Scientist: This site poses a mixed problem. Aromatic rings sit among lysines, arginines and glutamates, spread over two helices and the edge of a strand. A binder has to cover the rings and still give each charge a suitable partner. The target is an EthD family reductase from Betaproteobacteria, possibly one domain of it: MIKVVSLWALPAGMSEDEFESWYVGKHIGDAQKIPGLRRYTVNRVVPEERANTRFYRMAELGFDTMDAARAAFESEEWRYAFADAKRYIGEFMRFYFDSTDIKR
The binder is a nanobody, numbered straight along its chain rather than by an antibody scheme, and it starts as: QVQLVESGGGLVQAGGSLRLSCAASGFNLITVETWWYRQAPGKEREWVAAISSRRGKTWYADSVKGRFTISRDNAKNTVYLQMNSLKPEDTAVYYCNVEVEILRGLYLDYWGQGTQVTVSA

Predicted complex (target, then binder):
Amino acid sequence: MIKVVSLWALPAGMSEDEFESWYVGKHIGDAQKIPGLRRYTVNRVVPEERANTRFYRMAELGFDTMDAARAAFESEEWRYAFADAKRYIGEFMRFYFDSTDIKR
Amino acid sequence: QVQLVESGGGLVQAGGSLRLSCAASGFNLITVETWWYRQAPGKEREWVAAISSRRGKTWYADSVKGRFTISRDNAKNTVYLQMNSLKPEDTAVYYCNVEVEILRGLYLDYWGQGTQVTVSA
């Protein structure tokens, strides 16, 4: 499975509450609509670690192939979600992984 | 030093046309996706148009489809927004925006200062 991982910081001056209201109340729903999305996990830096990194949230998006991931990021659904997110995005990192789940 | 500078705004009568420019320095626009946004007084900033890296694929908000055209001149490192059939509702400050990869995998979000467009009835 191809996993797209994005880490992002809060914008300067934005509270966690304001970000979370939008992120949970709107953004997750918009992001779930992108085509080819097989898995979607959202992560928040634990409170004890907030001072140790400038990043606040991490999203994991799973696709069958790199071509599916690329097509998803060129879709109208992604463009809408990303356009809506612009006032909530600080700096971010994005990486593409060939991911394998390990059974316990 | 990444910079974006918008120009070409002004006062125009309804039905008229303007072409906005977004000149970039410190990076090549062909390597990034470029977005036009606008913000009217008392409203939230809204997306208008986008042009992809290299291939130059374009997308438009429903409110401007058929009236606005985004394009890129790679030699001048400039993105344009041709605005035709302007309406009073198009009155706003127009911003261009990019996300530039400053280190492998790390992206920063850059905005221009904006250019005012005023469409009179």
């Amino acid at each position: 499975m191809i996993k797209v991982v994005s880490l992002w910081a809060l914008p300067a001056g934005m509270s966690e509450d304001e970000f979370e209201s939008w992120y949970v109340g709107k953004h997750i729903g918009d992001a779930q609509k992108i085509p080819g999305l097989r898995r979607y996990t959202v992560n928040r830096v634990v409170p004890e670690e907030r001072a140790n990194t400038r990043f606040y949230r991490m999203a994991e998006l799973g696709f069958d192939t790199m071509d599916a991931a690329r097509a998803a990021f060129e879709s109208e659904e992604w463009r809408y979600a990303f356009a809506d997110a612009k006032r909530y995005i600080g700096e971010f990192m994005r990486f593409y992984f060939d991911s394998t789940d390990i059974k316990r | 030093q990444v910079q974006l500078v918008e120009s070409g705004g002004g006062l125009v009568q309804a039905g008229g046309s303007l072409r906005l420019s977004c000149a970039a320095s410190g990076f090549n626009l062909i390597t990034v996706e470029t977005w036009w946004y606008r913000q009217a007084p008392g409203k939230e900033r809204e997306w208008v148009a986008a042009i992809s890296s290299r291939r130059g694929k374009t997308w438009y908000a429903d409110s401007v489809k058929g009236r606005f055209t985004i394009s890129r001149d790679n030699a001048k490192n400039t993105v344009y927004l041709q605005m035709n059939s302007l309406k009073p509702e198009d009155t706003a400050v127009y911003y261009c925006n990019v996300e530039v990869e400053i280190l492998r995998g790390l992206y920063l979000d850059y905005w221009g200062q904006g250019t005012q467009v005023t469409v009179s009835a």

Colleague: Keep one thing in mind: the structures and the changes in binding alike come from computation, and nobody has measured them. In the starting model, W35 in CDR1 and W59 in CDR2 cover the helices, while CDR3 runs along the target's strand, from E91 to F95.

Scientist: The first candidate changes CDR3 twice, E99Q+G105D. What do the old residues do?

Colleague: E99 lies against target F82 and F92 and forms a salt bridge with target K86. G105 makes a backbone-to-backbone hydrogen bond with target R94. With both edits, predicted affinity is about level, so the start remains the current lead. Q99 keeps the two phenylalanines but loses the salt bridge, as expected for a neutral side chain. D105 swaps its hydrogen bond for contact with target F95. Elsewhere, binder R55 gains a salt bridge with target E74, which may offset some of the loss.

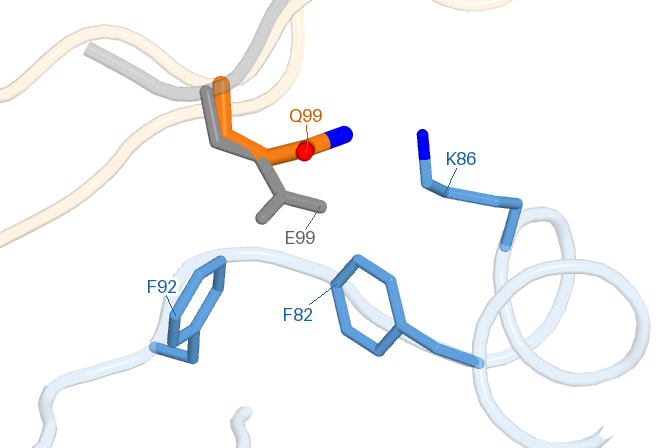
Close-up of E99Q, with the old side chain in gray, the new one in orange and target residues F82, K86 and F92 in blue. Only one of the repeated predictions is pictured each time, with dashes for its possible hydrogen bonds; the text follows the consensus of the predictions, so the two can differ.

Scientist: Now E99Y+Y107V, also in CDR3. Y107 rests on target F92 and shares a backbone hydrogen bond with it.

Colleague: The predicted effect is close to nil, and the start stays in place. Y99 still reaches F82 and F92, lies along K86, and its side chain hydrogen-bonds to the backbone of target I89. V107 keeps both the backbone bond and the contact with F92. A tyrosine can use its ring and its hydroxyl here, which may make up for the lost charge.

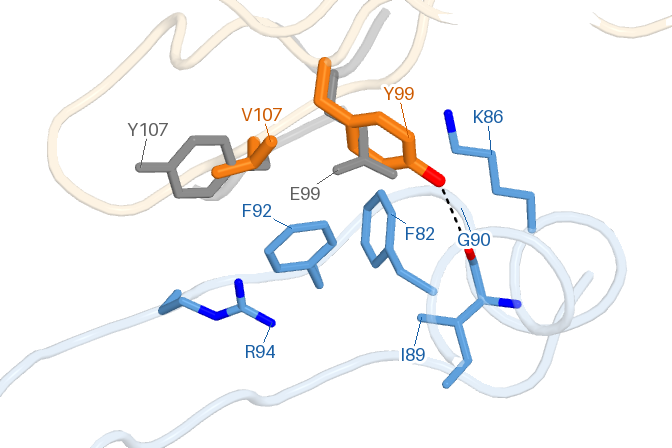
Close-up of E99Y+Y107V beside target residues F82, K86, I89, G90, F92 and R94.

Scientist: L108R is a single edit, near the end of CDR3. The leucine lies against target E91. What follows?

Colleague: Predicted affinity is higher, and L108R is carried forward as the current lead. R108 forms a salt bridge with E91, and binder R55 pairs with target E74. The likely reason is charge: leucine offers a glutamate nothing to pair with, and arginine does.

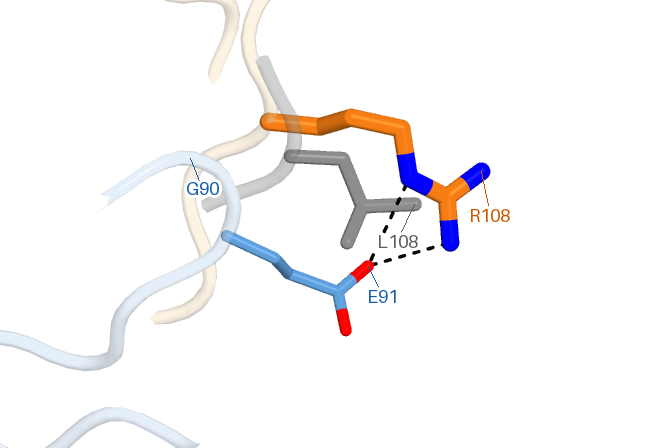
Close-up of L108R beside target residues G90 and E91.

Scientist: On that lead, take R54L+G105R. Binder R54, in CDR2, only grazes target E74, and G105 still has its backbone bond to target R94.

Colleague: No real change is predicted, so the lead holds. L54 has no lasting contact with the target. R105 gives up the backbone bond and lies against target F95, much as aspartate did at that position. R108 adds packing against E91, but binder R55 loses its salt bridge with E74. The gains and losses may simply cancel.

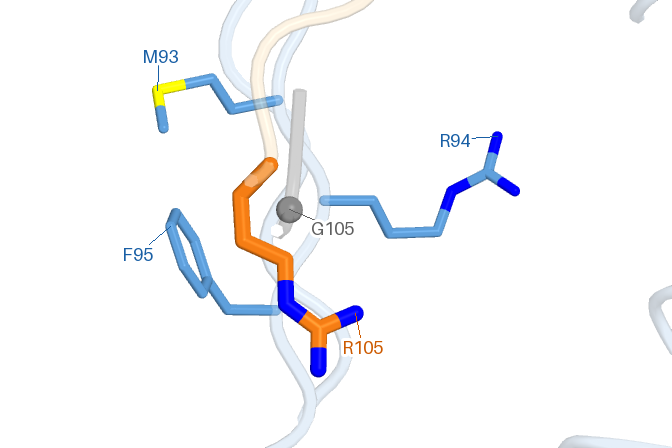
Close-up of G105R beside target residues M93, R94 and F95.

Scientist: Next is W59T+E99Q. W59 covers target E74, E76 and R79, and E99 has the contacts it had at the start. Does so much lost surface matter?

Colleague: Predicted affinity again comes out about level, and the lead is unchanged. T59 still touches E76 and R79 and adds a hydrogen bond to R79, while Q99 keeps F82 and F92 without the salt bridge. K57 now reaches E74. Against that, W35 and N97 lose packing on K86, and Y37 loses its hydrogen bond to the backbone of target A83. Threonine's polar group may repay part of what the ring gave.

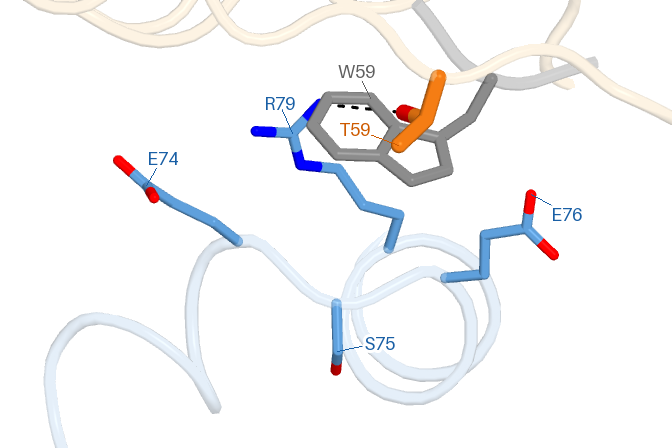
Close-up of W59T beside target residues E74, S75, E76 and R79.

Scientist: And W59H+Y107L? The tryptophan's contacts are as before, and Y107 now touches target R94 as well as F92.

Colleague: This pair is expected to reduce affinity, and the lead stays. The model doesn't settle on a placement for the complex, so there are no new contacts to read. Both replacements are smaller than the rings they replace, which may contribute, but the two effects can't be separated.

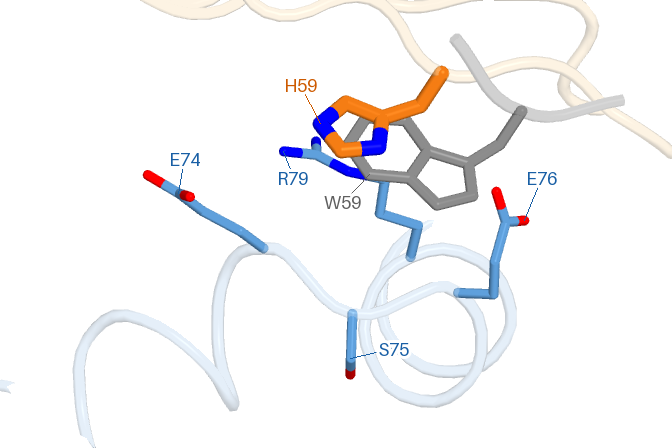
Close-up of W59H beside target residues E74, S75, E76 and R79.

Scientist: The same two positions change again in W59K+Y107W. Lysine could face target E74 and E76, and tryptophan keeps a ring over F92.

Colleague: The predicted effect is strongly negative, so the edits are dropped. Again the model gives no dependable placement. Lysine's charge might be expected to suit those glutamates, but target R79 is there too and would repel it. That is only a possible part of the reason.

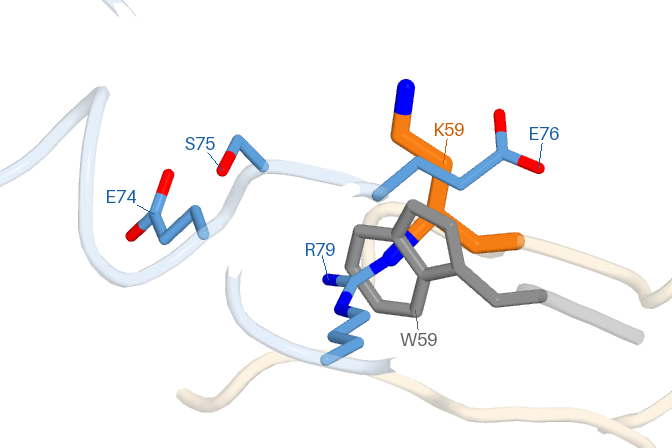
Close-up of W59K beside target residues E74, S75, E76 and R79.

Scientist: What of N97H+Y107W, both in CDR3? N97 hydrogen-bonds to target K86 and lies against it. Y107 contacts F92 and R94.

Colleague: Predicted affinity is lower, and the lead is kept. H97 still touches K86 but loses the hydrogen bond. W107 keeps its backbone bond and its contact with F92, yet no longer touches R94. Those two losses are a plausible cause, though neither edit is tested alone.

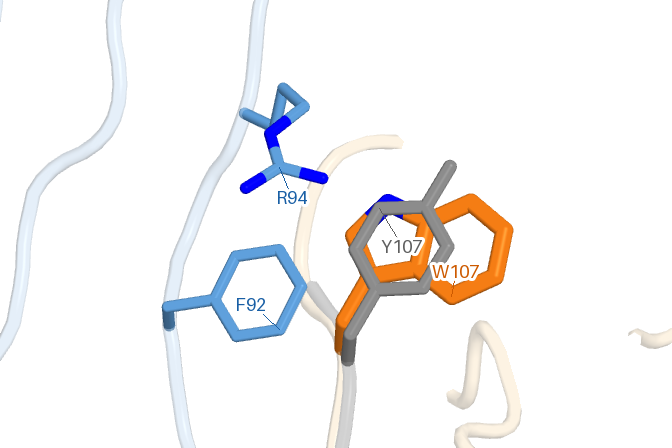
Close-up of Y107W beside target residues F92 and R94.

Scientist: Now S52R+D109F. S52, in CDR2, has no steady contact. D109, at the end of CDR3, has a salt bridge with target K86 and touches G90.

Colleague: The pair is expected to enhance affinity, and both edits go into the new current lead. R52 forms a salt bridge with target E74, in place of the one from binder R55. F109 spreads over F82, K86, I89 and F92. I102 and R108 now pack against E91, and L106 against target R54, while N97 loses packing on K86 and E99 on F82. Opposite charges at R52 and E74 are a likely help, but the two edits share the credit.

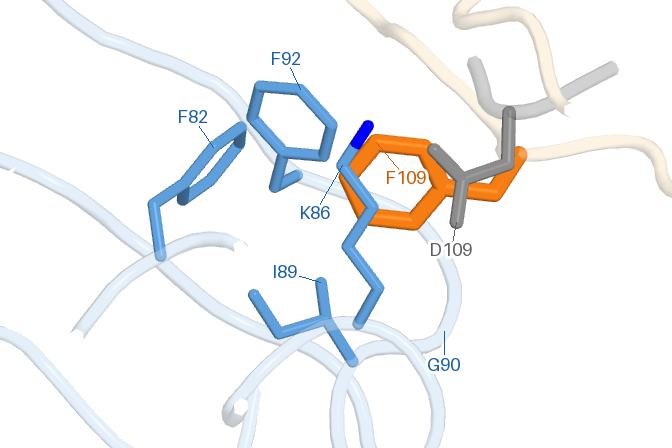
Close-up of D109F beside target residues F82, K86, I89, G90 and F92.

Scientist: W35R+R52Q puts a charge in CDR1 and takes one from CDR2. W35 lies over target R79, A83 and K86, and R52 pairs with E74.

Colleague: Predicted affinity is far lower, so neither edit is kept. No reliable placement emerges. The charges suggest why: R35 would bring a positive group towards target R79 and K86, which are also positive, while Q52 can't form a salt bridge with E74.

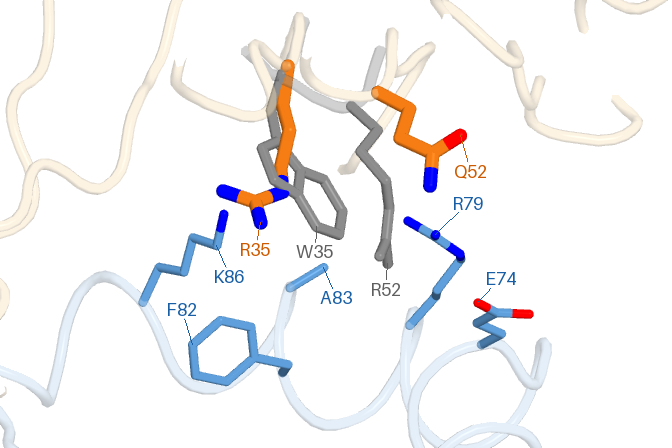
Close-up of W35R+R52Q beside target residues E74, R79, F82, A83 and K86.

Scientist: Suppose position 35 is polar but neutral, as in W35Q+E99M. E99 touches target F92 in this lead.

Colleague: The predicted effect is still negative, and the lead stands. Q35 makes only slight contact with R79 and K86, and M99 stays on F92. I102 and L106 both lose their packing on E91. Glutamine is smaller than tryptophan and has no ring, so it probably covers the helix poorly, although M99 may share the blame.

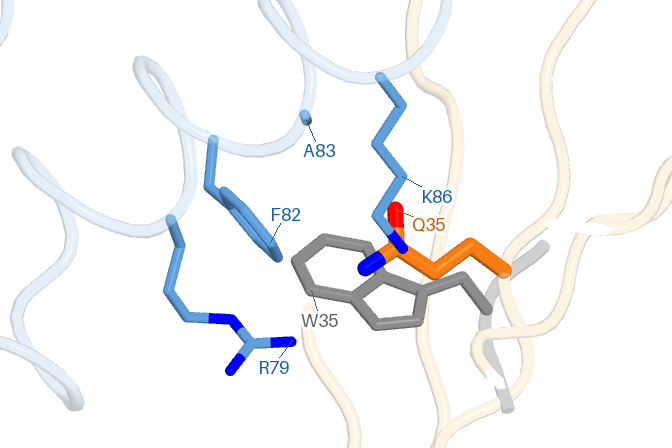
Close-up of W35Q beside target residues R79, F82, A83 and K86.

Scientist: K57S+R104P removes two positive charges. K57, in CDR2, has a salt bridge with target E74, and R104, in CDR3, has a marginal contact with M93.

Colleague: Predicted affinity hardly moves, and the lead is unchanged. Neither S57 nor P104 has a steady contact, and I102 and L106 each lose one. R52 still pairs with E74, which may be why the lysine can be spared.

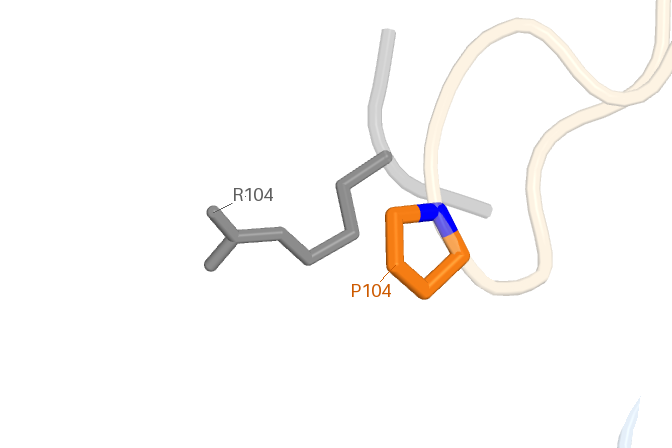
Close-up of R104P, where no target residue is close enough to be drawn.

Scientist: Then L106F+F109Y, both in CDR3. L106 touches target R54, F55, E91 and M93, and F109 has the broad contact it brought in.

Colleague: Predicted affinity is lower, and the lead stays. F106 keeps only M93. Y109 holds all of phenylalanine's contacts, adds G90, and makes a backbone hydrogen bond with it. E99 gains a salt bridge with target R94, G105 a backbone bond to R94, and Y107 packing on it, while I102 leaves E91. The shrunken contact at 106 may matter, but with so many gains the contacts don't really explain the drop.

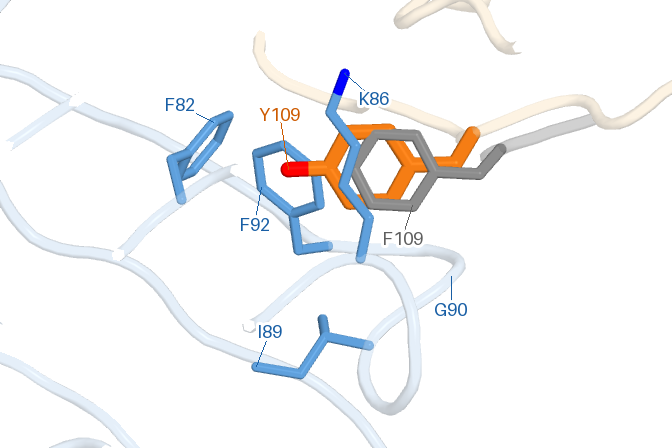
Close-up of F109Y beside target residues F82, K86, I89, G90 and F92.

Scientist: G105P+Y107D changes the stretch of CDR3 along the target's strand. G105 lightly touches F92 and M93, and Y107 has its ring and its backbone bond on F92.

Colleague: A large drop in affinity is predicted, and both edits are discarded. The model finds no trustworthy placement. Proline is rigid where glycine is flexible, and aspartate puts a charge where a ring met a phenylalanine. Either could be responsible.

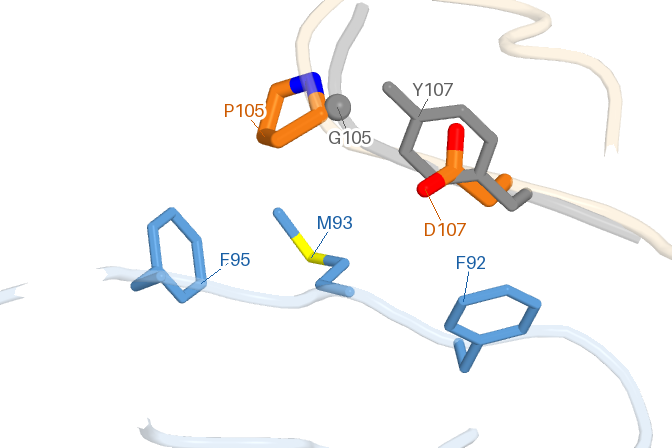
Close-up of G105P+Y107D beside target residues F92, M93 and F95.

Scientist: G105Y+L106F puts two rings side by side. The old contacts are the ones already described.

Colleague: Predicted affinity is about the same, so the lead remains. Y105 lies against target F95, F106 keeps all four of leucine's contacts, and E99 pairs with target R94. The contacts give no clear reason why these additions bring no predicted gain.

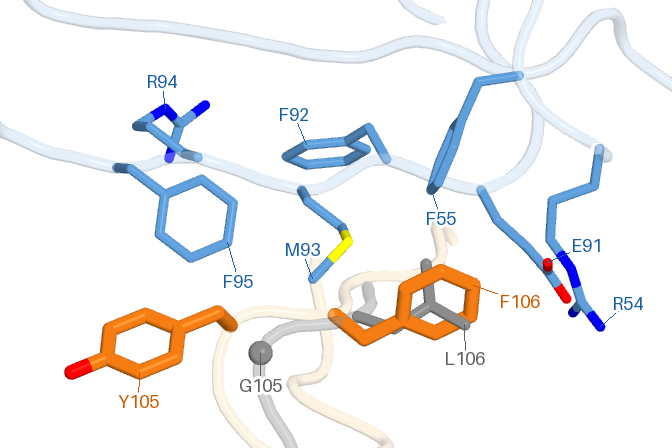
Close-up of G105Y+L106F beside target residues R54, F55, E91, F92, M93, R94 and F95.

Scientist: What about W59L+G105D? W59 currently covers target E74 and R79.

Colleague: The predicted effect is again negligible, and the lead is kept. L59 barely meets R79, and D105 touches F95. E33 loses its salt bridge with R79, W35 its packing on K86, and Y37 its bond to the backbone of A83, though Y37 now hydrogen-bonds to K86 and L106 reaches F92. So much loss at so little predicted cost suggests that not every contact here carries weight.

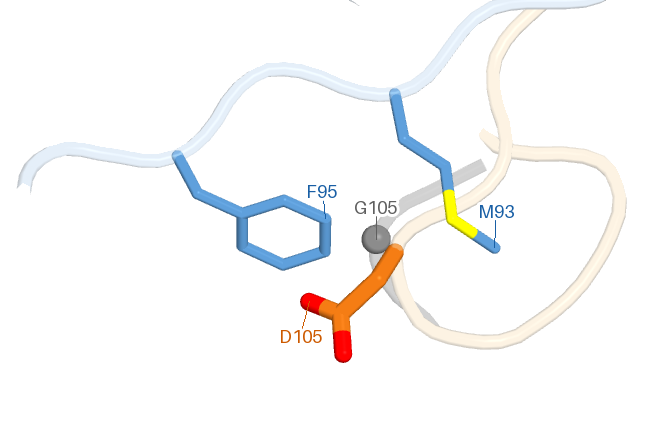
Close-up of G105D beside target residues M93 and F95.

Scientist: E33D+S53G makes two small changes. E33, in CDR1, has the salt bridge with target R79, and S53, in CDR2, touches nothing steadily.

Colleague: Predicted affinity is higher, and both edits enter the new current lead. D33 no longer pairs with R79 and only brushes W78, probably because its side chain is shorter. G53 is still without contact. The gains are nearby: W35 packs on W78, W47 on R79, and R52 adds a side-chain hydrogen bond to the backbone of F73. Which edit brings them can't be told.

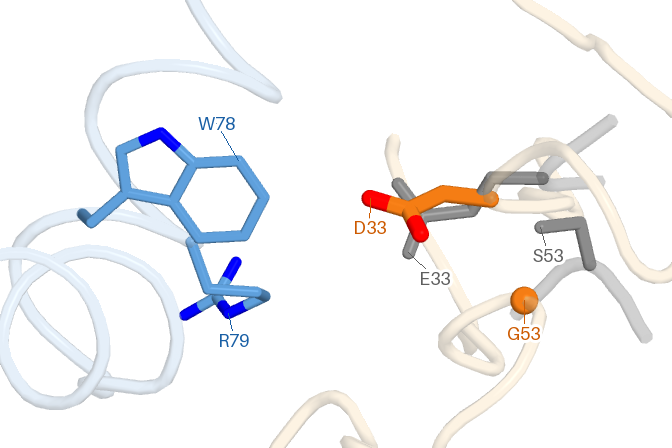
Close-up of E33D+S53G beside target residues W78 and R79.

Scientist: With that lead, consider E99Q+Y107I. E99 touches F82 and F92 and pairs with target R94, and Y107 is on F92 as before.

Colleague: Affinity is expected to fall sharply, so the lead holds. Q99 keeps F82 and hydrogen-bonds to K86, but loses F92 and the salt bridge. I107 keeps both of tyrosine's contacts. G105 and F109 gain backbone bonds, to R94 and G90, while W35 loses W78 and F82, and W47 loses R79. The lost tryptophan contacts may contribute, but they hardly account for so large a drop.

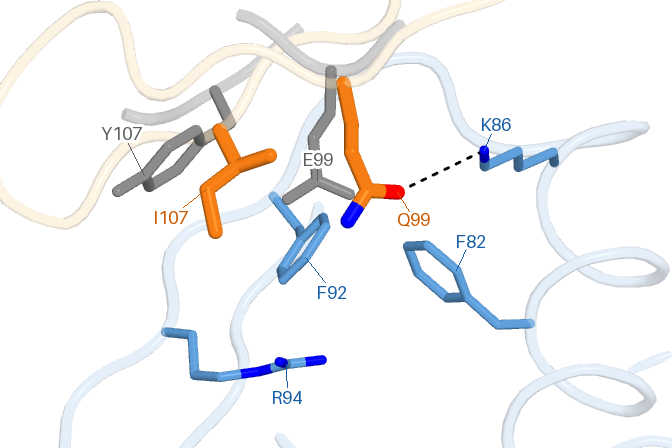
Close-up of E99Q+Y107I beside target residues F82, K86, F92 and R94.

Scientist: N28T+F109S, then. N28, in CDR1, has no steady contact, while F109 covers F82, K86, I89 and F92. What happens without that ring?

Colleague: The predicted effect is positive, and both edits are carried forward. Neither T28 nor S109 has a steady contact. N97 packs on K86 again, E99 pairs with K86 instead of R94, and G105 regains its backbone bond to R94. The smaller serine may leave K86 free for E99, though N28T could also play a part.

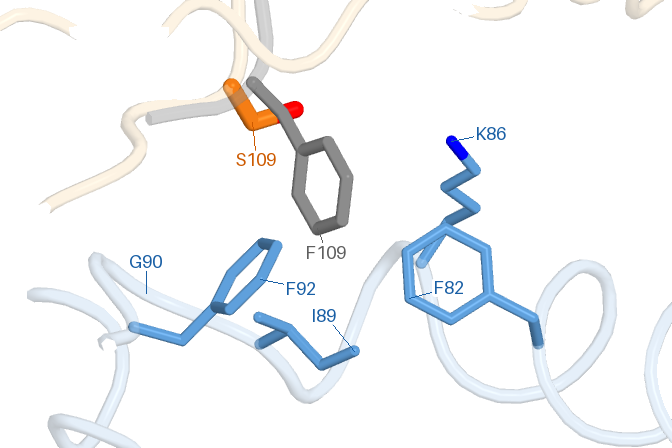
Close-up of F109S beside target residues F82, K86, I89, G90 and F92.

Scientist: Which design is the overall best, and how does it compare with the start?

Colleague: It is this last lead, with N28T, E33D, S52R, S53G, L108R and D109S relative to the start. Its predicted affinity is far higher than the start's, and the model is confident of its interface. Its sequence is: QVQLVESGGGLVQAGGSLRLSCAASGFTLITVDTWWYRQAPGKEREWVAAIRGRRGKTWYADSVKGRFTISRDNAKNTVYLQMNSLKPEDTAVYYCNVEVEILRGLYRSYWGQGTQVTVSA

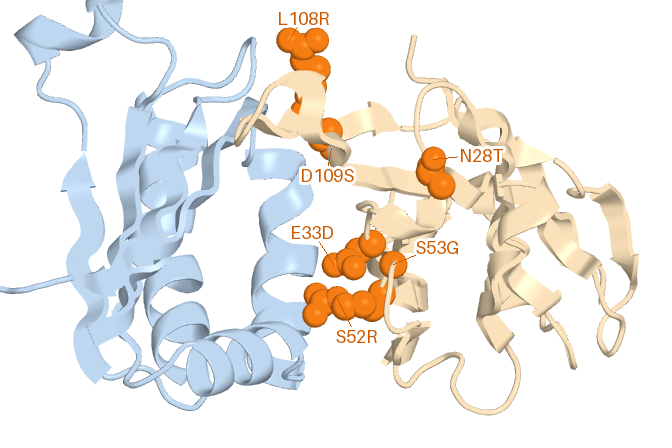
The whole final complex, with the target in pale blue, the binder in pale orange and the side chains that differ from the start as orange spheres.

Scientist: So what does this target want from a binder?

Colleague: The predictions favor matching its charges first. Arginine at 108 facing target E91 is the clearest lesson, because that edit was tried alone. Arginine at 52 facing E74 is also favored, though it arrived with another edit. With R52 there, K57 seems dispensable.

Next, keep a large ring at 35 over the helices. Glutamine and arginine there both came with predicted losses, and arginine adds positive charge beside R79 and K86. Keep tyrosine at 107 on F92 too: no replacement brought a predicted gain, and only valine came out level. All these swaps had partners, so the evidence is suggestive.

Some positions are more forgiving. W59 makes broad contact, yet threonine and leucine came out level, while histidine and lysine fell alongside edits at 107. At 99, an acid can pair with K86, but glutamine was level twice and tyrosine once. At 105, aspartate, arginine and tyrosine gained nothing over glycine, and proline is best avoided, though its one trial also changed 107.

Finally, more contact isn't always better. At 109, phenylalanine came with a predicted gain, but so did the small serine that replaced it, and tyrosine came with a loss. At 33, the shorter aspartate gave up a salt bridge in a pair that was still predicted to improve binding. What counts is the interface as a whole: rings on the helices, a tyrosine on the strand, and opposite charges facing E74, K86 and E91.